# Side-chain replacements in a minibinder against a Floricoccus polyketide cyclase

The target was a polyketide cyclase from Floricoccus, or possibly one domain of it: MEKLFENKTVISADIDEVKNILASSNISQWAYDISGSTECGDDLLELKRPKKTFNGREILNITDGGNEVFYDIKGDKLDYKIKFELTSIGNSTLINEIFYVESRKSFMIILKIMKPIIKKEFMKNLNTLAYILDT

The starting binder was an 80-residue minibinder: QKLPKFKSKEEVKEAAQKILDKYGGKPIDDDDIDPERLNFIAYILRGQGNLGGAIRFVNAFFAGDKEEFRRLVEEFAAAQ

Computed backbone of the complex, before any changes:
């Protein structure tokens, strides 16, 4: 997999609160392009989007370990992984979101062209997460 | 990638129509995109302001959905 971009933000919440929401199956709560998720066995979630995409049926596996949460998504045309690295800073949490992708050469070229847009939308999702957790 | 340069909305629509006339109705194999199509989609994608719009173009482009691609180009050109 190739790293496409990174995003960073600070959330006014403790690290366990951040980890719990990231590891939850309720992704649509903060990810605006996800309209829902459905359990499809063996700790797998089928992602639902408001509109059909070229990546078709997307299956998410969430794993956590220490101060990291991993999203591993398998789709029809590309696979991608999101690594969330969490660092406690006083009463807050620094999130480093790292996006990795694997696809055929032509899709990779298109994804690199789309990189600024994709990065911006994922940062928007992080801002929503921060808003929800800010107490 | 060498991006095409267009002077008007009409030029963008004409370029899209030429691509659709030559390649429309044919899905794209991932490894078989000719440079002309790739450069045009790159031009469109760099002008997109949001991911939803960009995904709709990519979906229509790879599926060979001629009518949807034309519709999206017209919306894009009108927004410029």
């Amino acid at each position: 997999m190739e790293k496409l971009f990174e995003n960073k933000t600070v959330i006014s919440a403790d690290i366990d609160e951040v980890k719990n929401i990231l590891a939850s199956s309720n992704i649509s709560q903060w990810a605006y392009d996800i309209s829902g998720s459905t359990e499809c066995g063996d700790d797998l979630l089928e992602l639902k989007r408001p509109k059909k995409t070229f990546n078709g049926r997307e299956i998410l596996n969430i794993t956590d370990g220490g101060n990291e949460v991993f999203y591993d998504i398998k789709g029809d045309k590309l696979d991608y992984k999101i690594k969330f690295e969490l660092t406690s800073i006083g009463n807050s949490t620094l999130i480093n979101e790292i996006f990795y992708v694997e696809s055929r050469k032509s899709f990779m070229i298109i994804l690199k062209i789309m990189k600024p847009i994709i990065k911006k939308e994922f940062m928007k999702n992080l801002n929503t997460l921060a808003y929800i957790l800010d107490t | 990638q060498k991006l095409p340069k267009f002077k008007s909305k009409e030029e963008v629509k004409e370029a899209a129509q030429k691509i659709l006339d030559k390649y429309g109705g044919k899905p794209i194999d991932d490894d078989d995109i000719d440079p002309e199509r790739l450069n045009f989609i790159a031009y469109i994608l760099r002008g997109q302001g949001n991911l939803g719009g960009a995904i709709r173009f990519v979906n229509a482009f790879f599926a060979g959905d001629k009518e949807e691609f034309r519709r999206l180009v017209e919306e894009f050109a009108a927004a410029q």

The site was largely hydrophobic, formed by the target's helical F107, I109, I110, I113, M114, I117 and I118 and its loop residue F54. Binder L38, A42 and L45 in helix 2, and L51, V58 and F62 in helix 3, covered this surface. At the polar edges, binder loop residues D30 and I33 lay by target R104 and S106, while binder N59 hydrogen-bonded to the backbone of the target's K51–F54 loop.

All structures were predicted, and every binding outcome was computed from them rather than measured. Each mutant was built from and compared with the reference, the best design up to that point.

## F6Y, I28V and G52Q

With F6Y, I28V and G52Q, the binder's predicted hold on the target tightened greatly. In helix 3, G52 had made no steady contact, whereas glutamine reached target K51. Loop residue V28 gained a hydrogen bond from its backbone to target R104, and position 6 stayed off the interface. Binder I55 also picked up target F54, although D30, L38 and N59 lost contacts. Better engagement of the polar edges may explain the gain, but no replacement was tested alone. All three were carried forward.

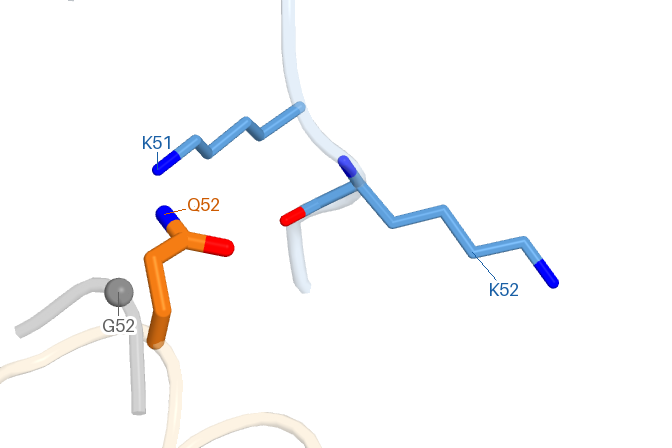
G52Q near target K51 and K52, with the old side chain in gray, the new one in orange and target residues in blue. Here and below, any dashes link polar atoms that lie close in one sampled model; some don't hold up in repeat predictions, and the text doesn't count them.

## L45M, L51Y and F62K

Modelling of L45M, L51Y and F62K indicated severely impaired binding. In the reference, binder L45 had rested on target I113 and M114, L51 on I117 and E121, and F62 on S106, F107 and I110. The mutant could not be placed reliably. Burying a lysine among nonpolar groups is costly, which made F62K a plausible contributor.

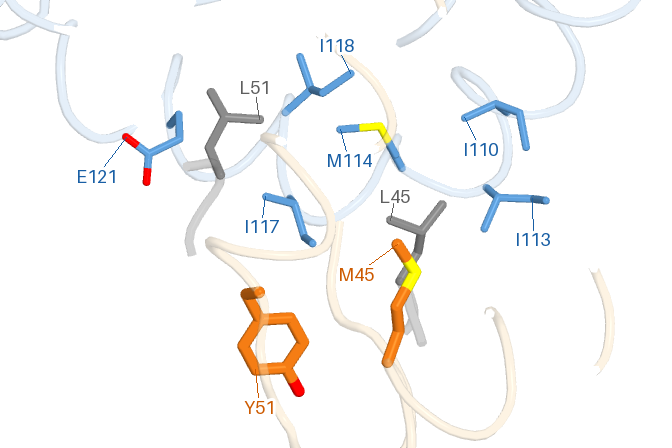
L45M and L51Y laid onto the reference pose, with target I113, M114, I117 and E121.

## D29F, A42M and F61M

The combination of D29F, A42M and F61M was computed to be strongly affinity-reducing. Binder D29 and F61 had only grazed target R104 and I110, respectively, while A42 sat against I113. No dependable complex emerged. Methionine may have been too long for the alanine's space, though its effect could not be separated from the others.

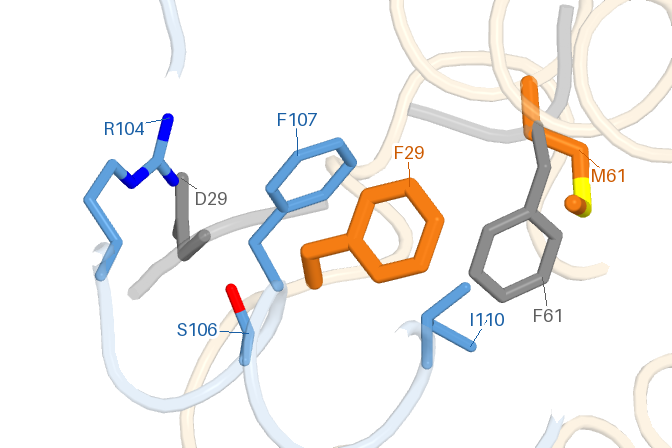
D29F and F61M superimposed on the reference pose, beside target R104, S106, F107 and I110.

## Q48Y, V58I and F61W

For the binder carrying Q48Y, V58I and F61W, predicted association was heavily disfavored relative to the reference. Binder V58 had nestled among target F54, F107 and I110, while Q48 and F61 only brushed the target. The new binding geometry was uncertain, but every replacement added bulk, so crowding was a possible cause.

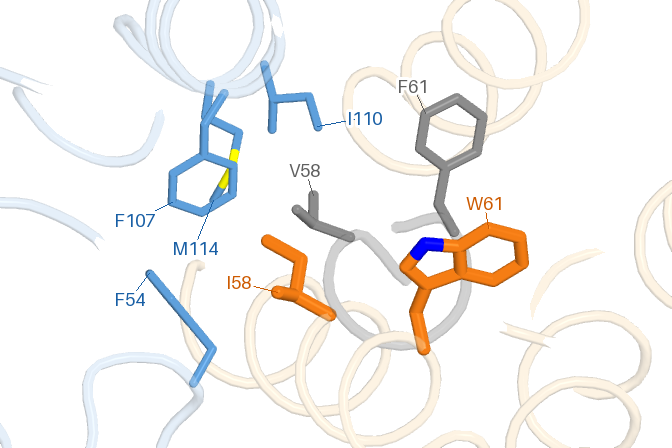
V58I and F61W with target F54, F107, I110 and M114.

## L45Y

L45Y was predicted to disfavor complex formation strongly. The leucine in helix 2 had lain against target I113 and M114, and tyrosine alone was enough to leave the binder without a convincing placement. This nonpolar patch probably accommodated a branched aliphatic side chain better than a larger, rigid ring tipped with a hydroxyl.

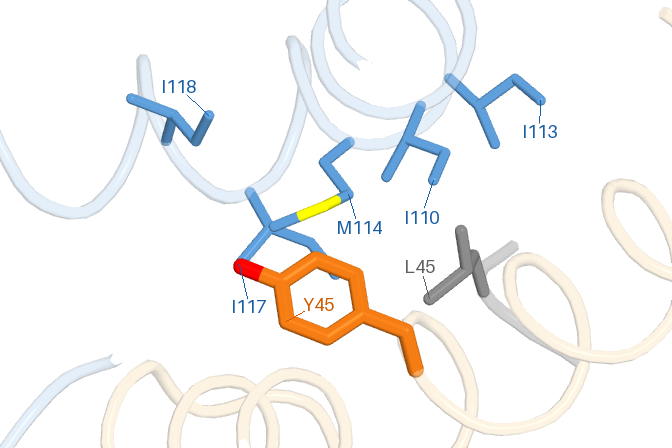
L45Y with target I110, I113, M114, I117 and I118.

## D30L, I33L and I41V

After D30L, I33L and I41V, expected affinity was sharply reduced. Binder D30 had formed a salt bridge with target R104 and a backbone-to-backbone hydrogen bond with S106. Binder I33 had also touched S106, and I41 had skimmed target I110. Although the mutant's pose was unresolved, leucine could not have kept the salt bridge, which may account for part of the loss.

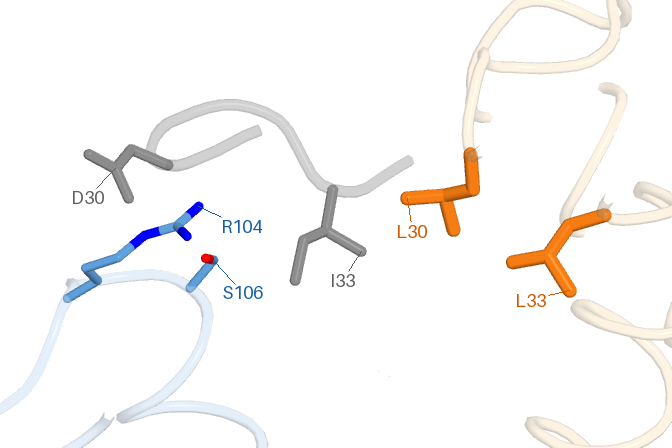
D30L and I33L laid onto the reference pose, near target R104 and S106.

## Q1M, D29L and V58R

With Q1M, D29L and V58R, the modelled grip on the target loosened greatly. Binder Q1 had lacked a steady partner and D29 had been peripheral, whereas V58 had met target F54, F107 and I110. No trustworthy arrangement was found. A long, charged arginine in that hydrophobic cluster seemed the likeliest difficulty.

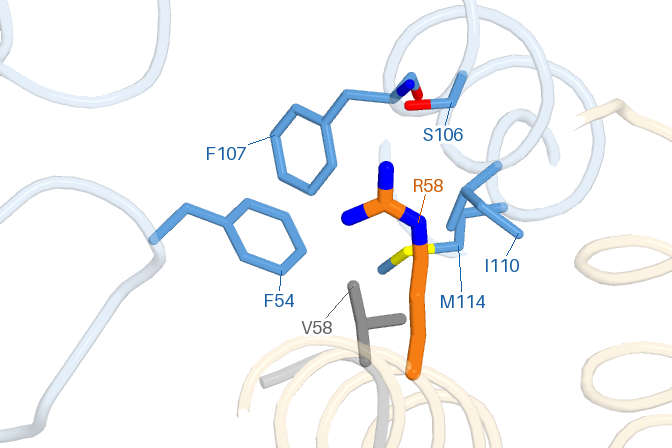
V58R superimposed on the reference pose, with target F54, F107 and I110.

## A42R, I55L and F62Y

Predictions for A42R, I55L and F62Y showed much poorer binding. Binder A42 had contacted target I113, I55 had met T53 and F54, and F62 had covered S106, F107 and I110. The new contacts could not be established. Added charge, altered branching or an extra hydroxyl could each have disturbed this mostly nonpolar fit.

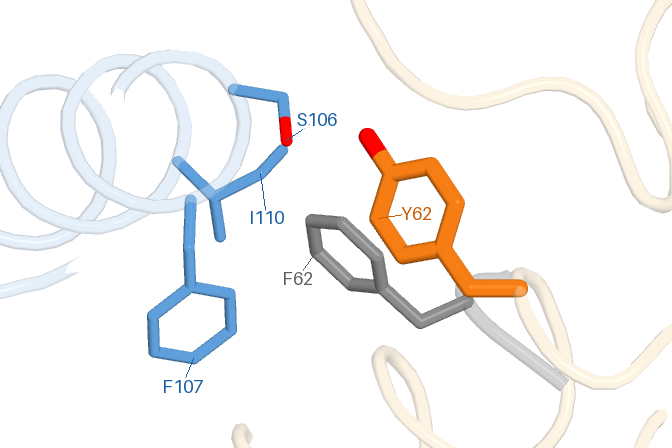
F62Y with target S106, F107 and I110.

## Q48M

Q48M was an affinity-enhancing change in the computed complex. This binder loop position only grazed target I117, both before and after, while elsewhere binder D31 gained contact with target K105. Methionine may have suited the neighboring isoleucine better than a polar amide did, but the local contacts did not explain the gain. Q48M joined the reference.

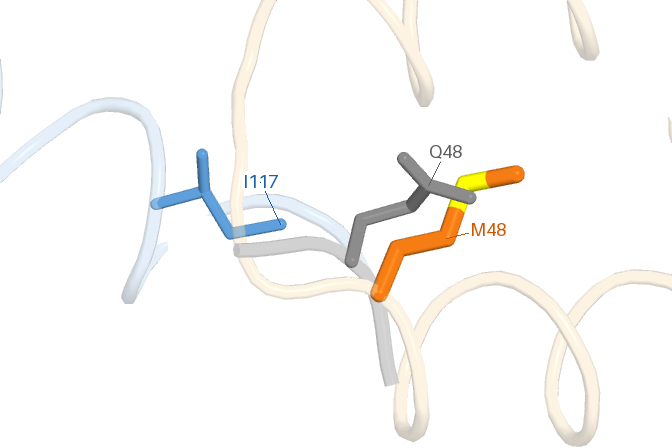
Q48M beside target I117.

## D29I, N50W and V58F

With D29I, N50W and V58F, association was predicted to be far less favorable than for the reference. The backbone of binder D29 had hydrogen-bonded to target R104, N50 had brushed I117, and V58 had pressed against F54 and I110. The mutant had no well-defined pose, perhaps because the aromatic rings needed more room than was available.

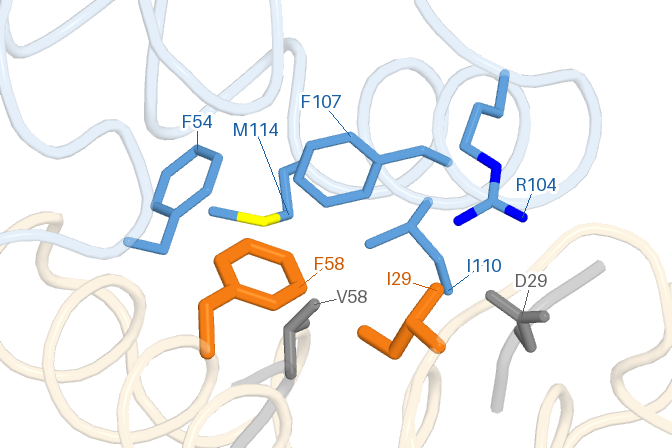
V58F and D29I with target F54, R104, F107 and I110.

## D31E, I33T and N59S

D31E, I33T and N59S likely disfavored complex formation, and by a wide computed margin. In the binder loop, position 31 lost target R104 and K105, and position 33 lost S106. In helix 3, S59 kept contact with target F54 and hydrogen-bonded to its backbone, but Q52 left K51. The added hydrogen bond apparently could not offset these losses at the edges.

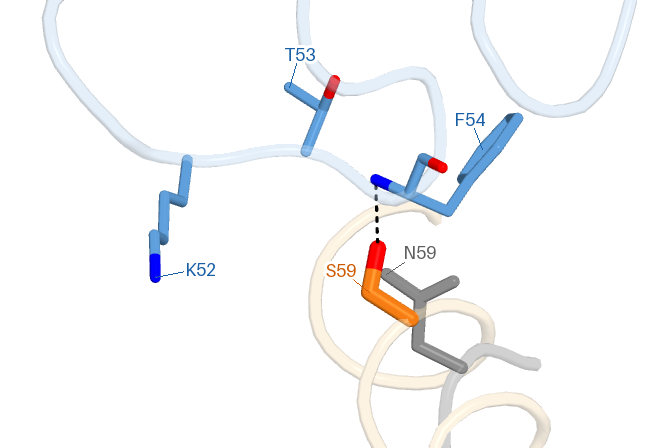
N59S with target K52, T53 and F54.

## Y43H

Predicted affinity after Y43H was reduced. Neither side chain at this helix 2 position made steady contact with the target. Binder D30 gained hydrogen bonding to target S106, while D31 lost K105 and N59 lost F54. The effect was presumably indirect, and the contacts gave no clear cause.

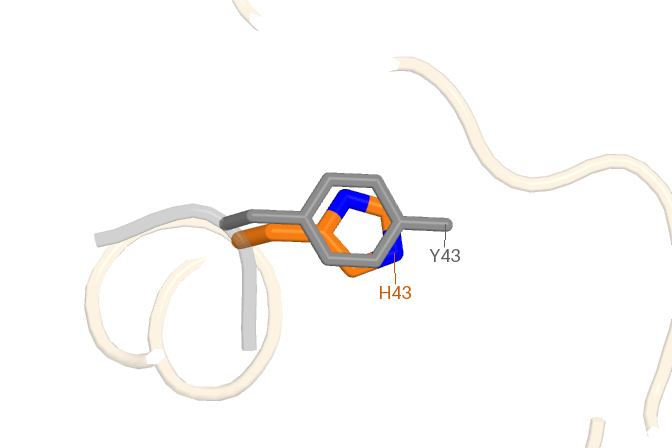
Y43H, with no target residue close enough to be drawn.

## Q1M

With Q1M, the binder's predicted hold was essentially unchanged. The N-terminal glutamine had had no steady partner, whereas methionine reached target I113, and the backbone of binder D30 gained a hydrogen bond to target S106. These extra contacts brought no clear benefit, so the reference kept Q1.

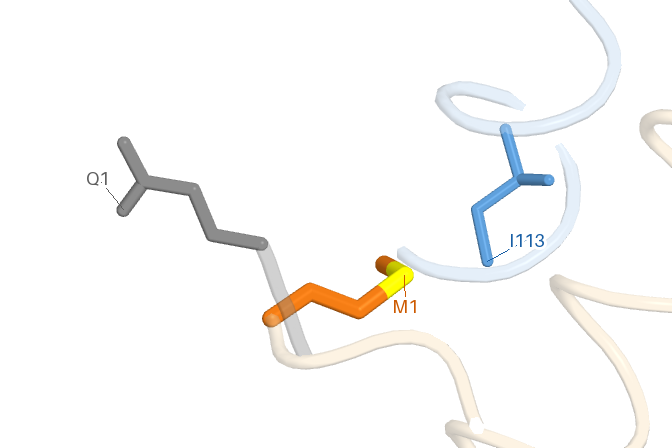
Q1M near target I113, with the earlier binder laid onto the new pose.

## D29E, L38I and L51K

Modelling of D29E, L38I and L51K pointed to greatly impaired binding. Binder D29 had bonded through its backbone to target R104, L38 had touched I109, and L51 had lain on I117 and E121. The mutant's placement was unreliable. Lysine might in principle have paired with target E121, but it may have been a poor cover for I117.

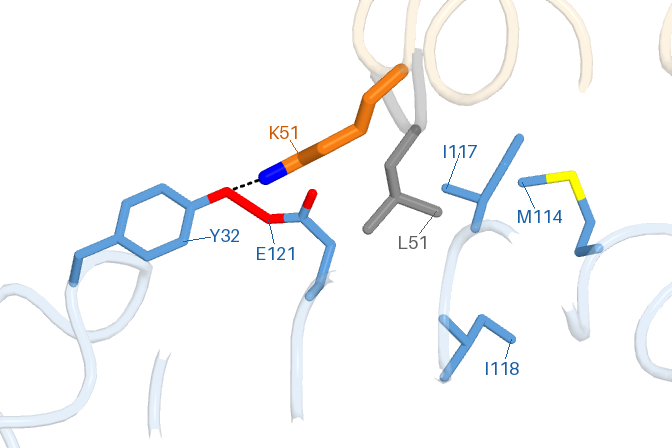
L51K with target Y32, M114, I117, I118 and E121.

## A42E, L45W and V58L

Together, A42E, L45W and V58L were strongly affinity-reducing in the prediction. The original binder residues had all faced the hydrophobic center, with A42 on target I113, L45 on I113 and M114, and V58 on F54 and I110. No credible pose remained. As in earlier mutants, added charge or bulk at these positions may have spoiled a close fit.

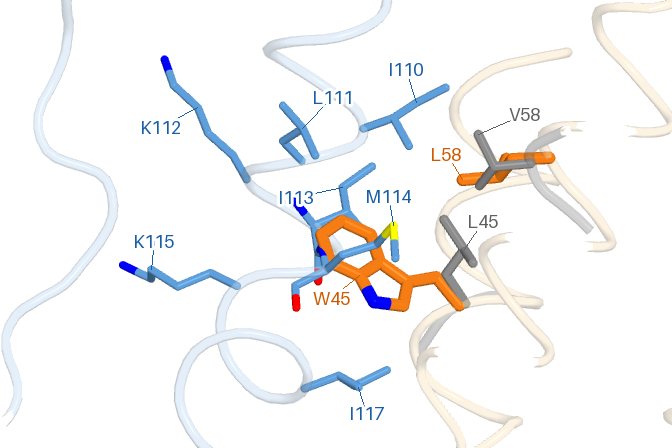
L45W and V58L laid onto the reference pose, with target I110, I113, M114 and I117.

## L38Y, L51I and Q52N

For the binder carrying L38Y, L51I and Q52N, modelled association fell far behind the reference. Binder L38 had met target I109, L51 had met I117 and E121, and Q52 had reached K51. With the new geometry uncertain, the bulkier tyrosine, the differently branched isoleucine and the shorter asparagine all remained possible causes.

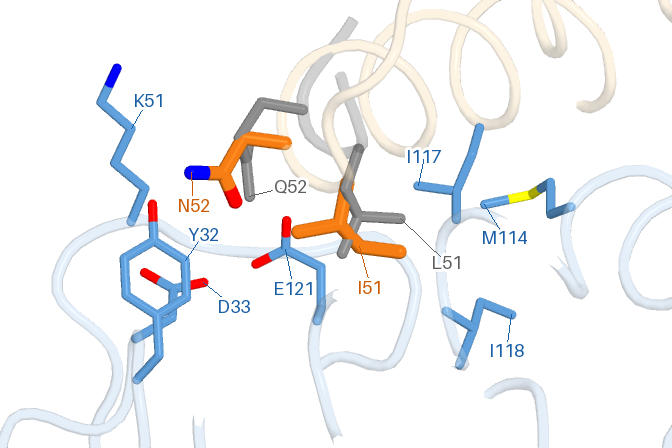
L51I and Q52N with target K51, I117, I118 and E121.

## Y23P, I33V and R37E

Y23P, I33V and R37E were predicted to favor complex formation. Binder V33 retained the contact with target S106, and positions 23 and 37 had no steady target partner before or after. Binder D30 settled against target S106 and gained hydrogen bonds to it and to the K105 backbone, although D31, L38 and N59 lost contacts. The replacements may jointly have reseated the binder loop. All three entered the reference.

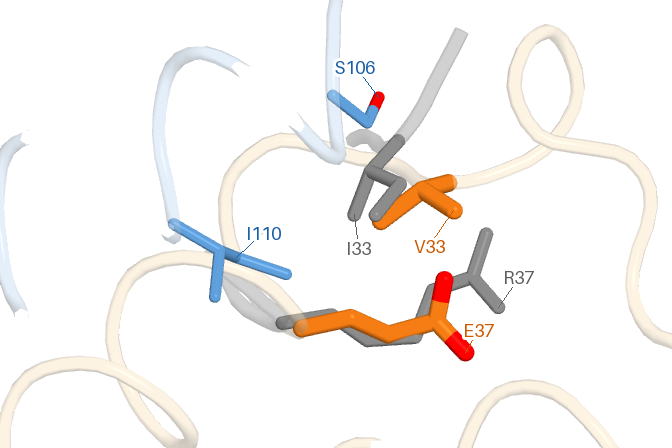
I33V and R37E with target S106 and I110.

## Q1M, N50D and A77L

After Q1M, N50D and A77L, computed affinity dropped steeply. Binder Q1 already touched target I113 in this reference, and methionine did likewise. Loop position 50 still skimmed target I117, and position 77 in helix 4 stayed off the interface. The losses appeared elsewhere, as binder Q52 left target K51 and N59 lost its hydrogen bond to the T53 backbone, suggesting a shift of helix 3.

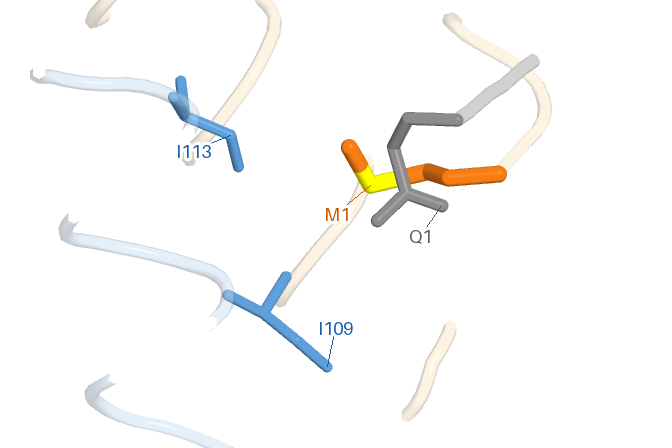
Q1M with target I109 and I113.

## Q1M on the reference carrying Y23P, I33V and R37E

With Q1M alone, the predicted hold loosened greatly. Both side chains rested on target I113, but binder D30 lost its packing on target S106 and its hydrogen bonds to the K105 and S106 backbone. New contacts between binder N59 and target F54 apparently did not compensate. A previously neutral replacement was thus costly in this background, possibly by unsettling the binder loop, and it was not kept.

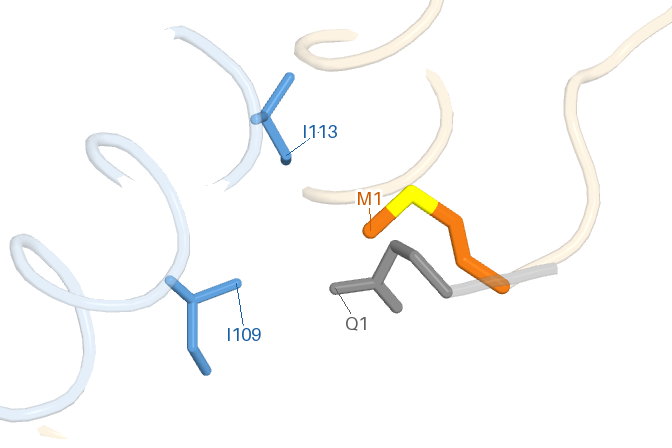
Q1M beside target I109 and I113.

## The resulting design

The best design overall carried F6Y, Y23P, I28V, I33V, R37E, Q48M and G52Q. It was predicted to bind far better than the starting binder, with a confidently modelled interface.

Its sequence was: QKLPKYKSKEEVKEAAQKILDKPGGKPVDDDDVDPEELNFIAYILRGMGNLQGAIRFVNAFFAGDKEEFRRLVEEFAAAQ

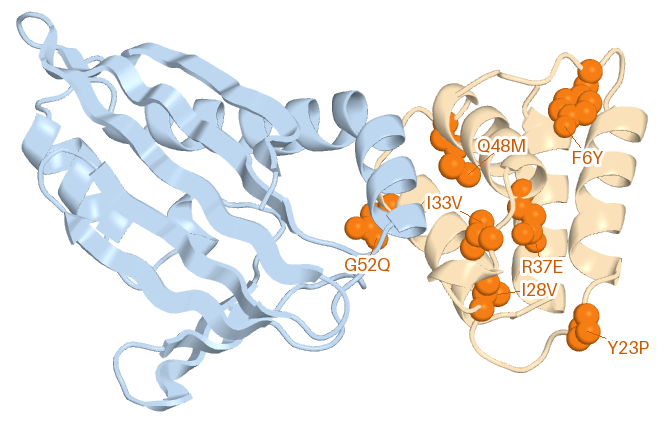
The whole final complex, with the target in pale blue, the binder in pale orange and side chains that differ from the start as orange spheres.

## What this target wants from a binder

The predictions favored a closely fitted nonpolar center. In helix 2, this meant aliphatic L38 and I41 on target I110, a small A42 on I113, and L45 on I113 and M114. In helix 3, it meant L51 on target I117 and E121, A54 on M114, I55 on T53 and F54, a compact V58 among F54, F107 and I110, and aromatic F62 on F107 and I110.

At the edges, the favored design was mostly polar. Acidic binder residues D29 and D31 formed salt bridges with target R104, D30 hydrogen-bonded to the target backbone from K105 to F107, and the small V33 rested on S106. Across the site, the binder amides Q52 and N59 engaged target K51 and the T53 backbone, respectively.

The predictions argued against adding bulk or charge at the center and against stripping acids from the binder loop, although among those replacements only L45Y was tested alone. They also favored keeping binder Y43 over histidine and, in the final background, Q1 over methionine. The computed gains all came from mutants that left the central side chains intact and changed the rim or positions outside the interface.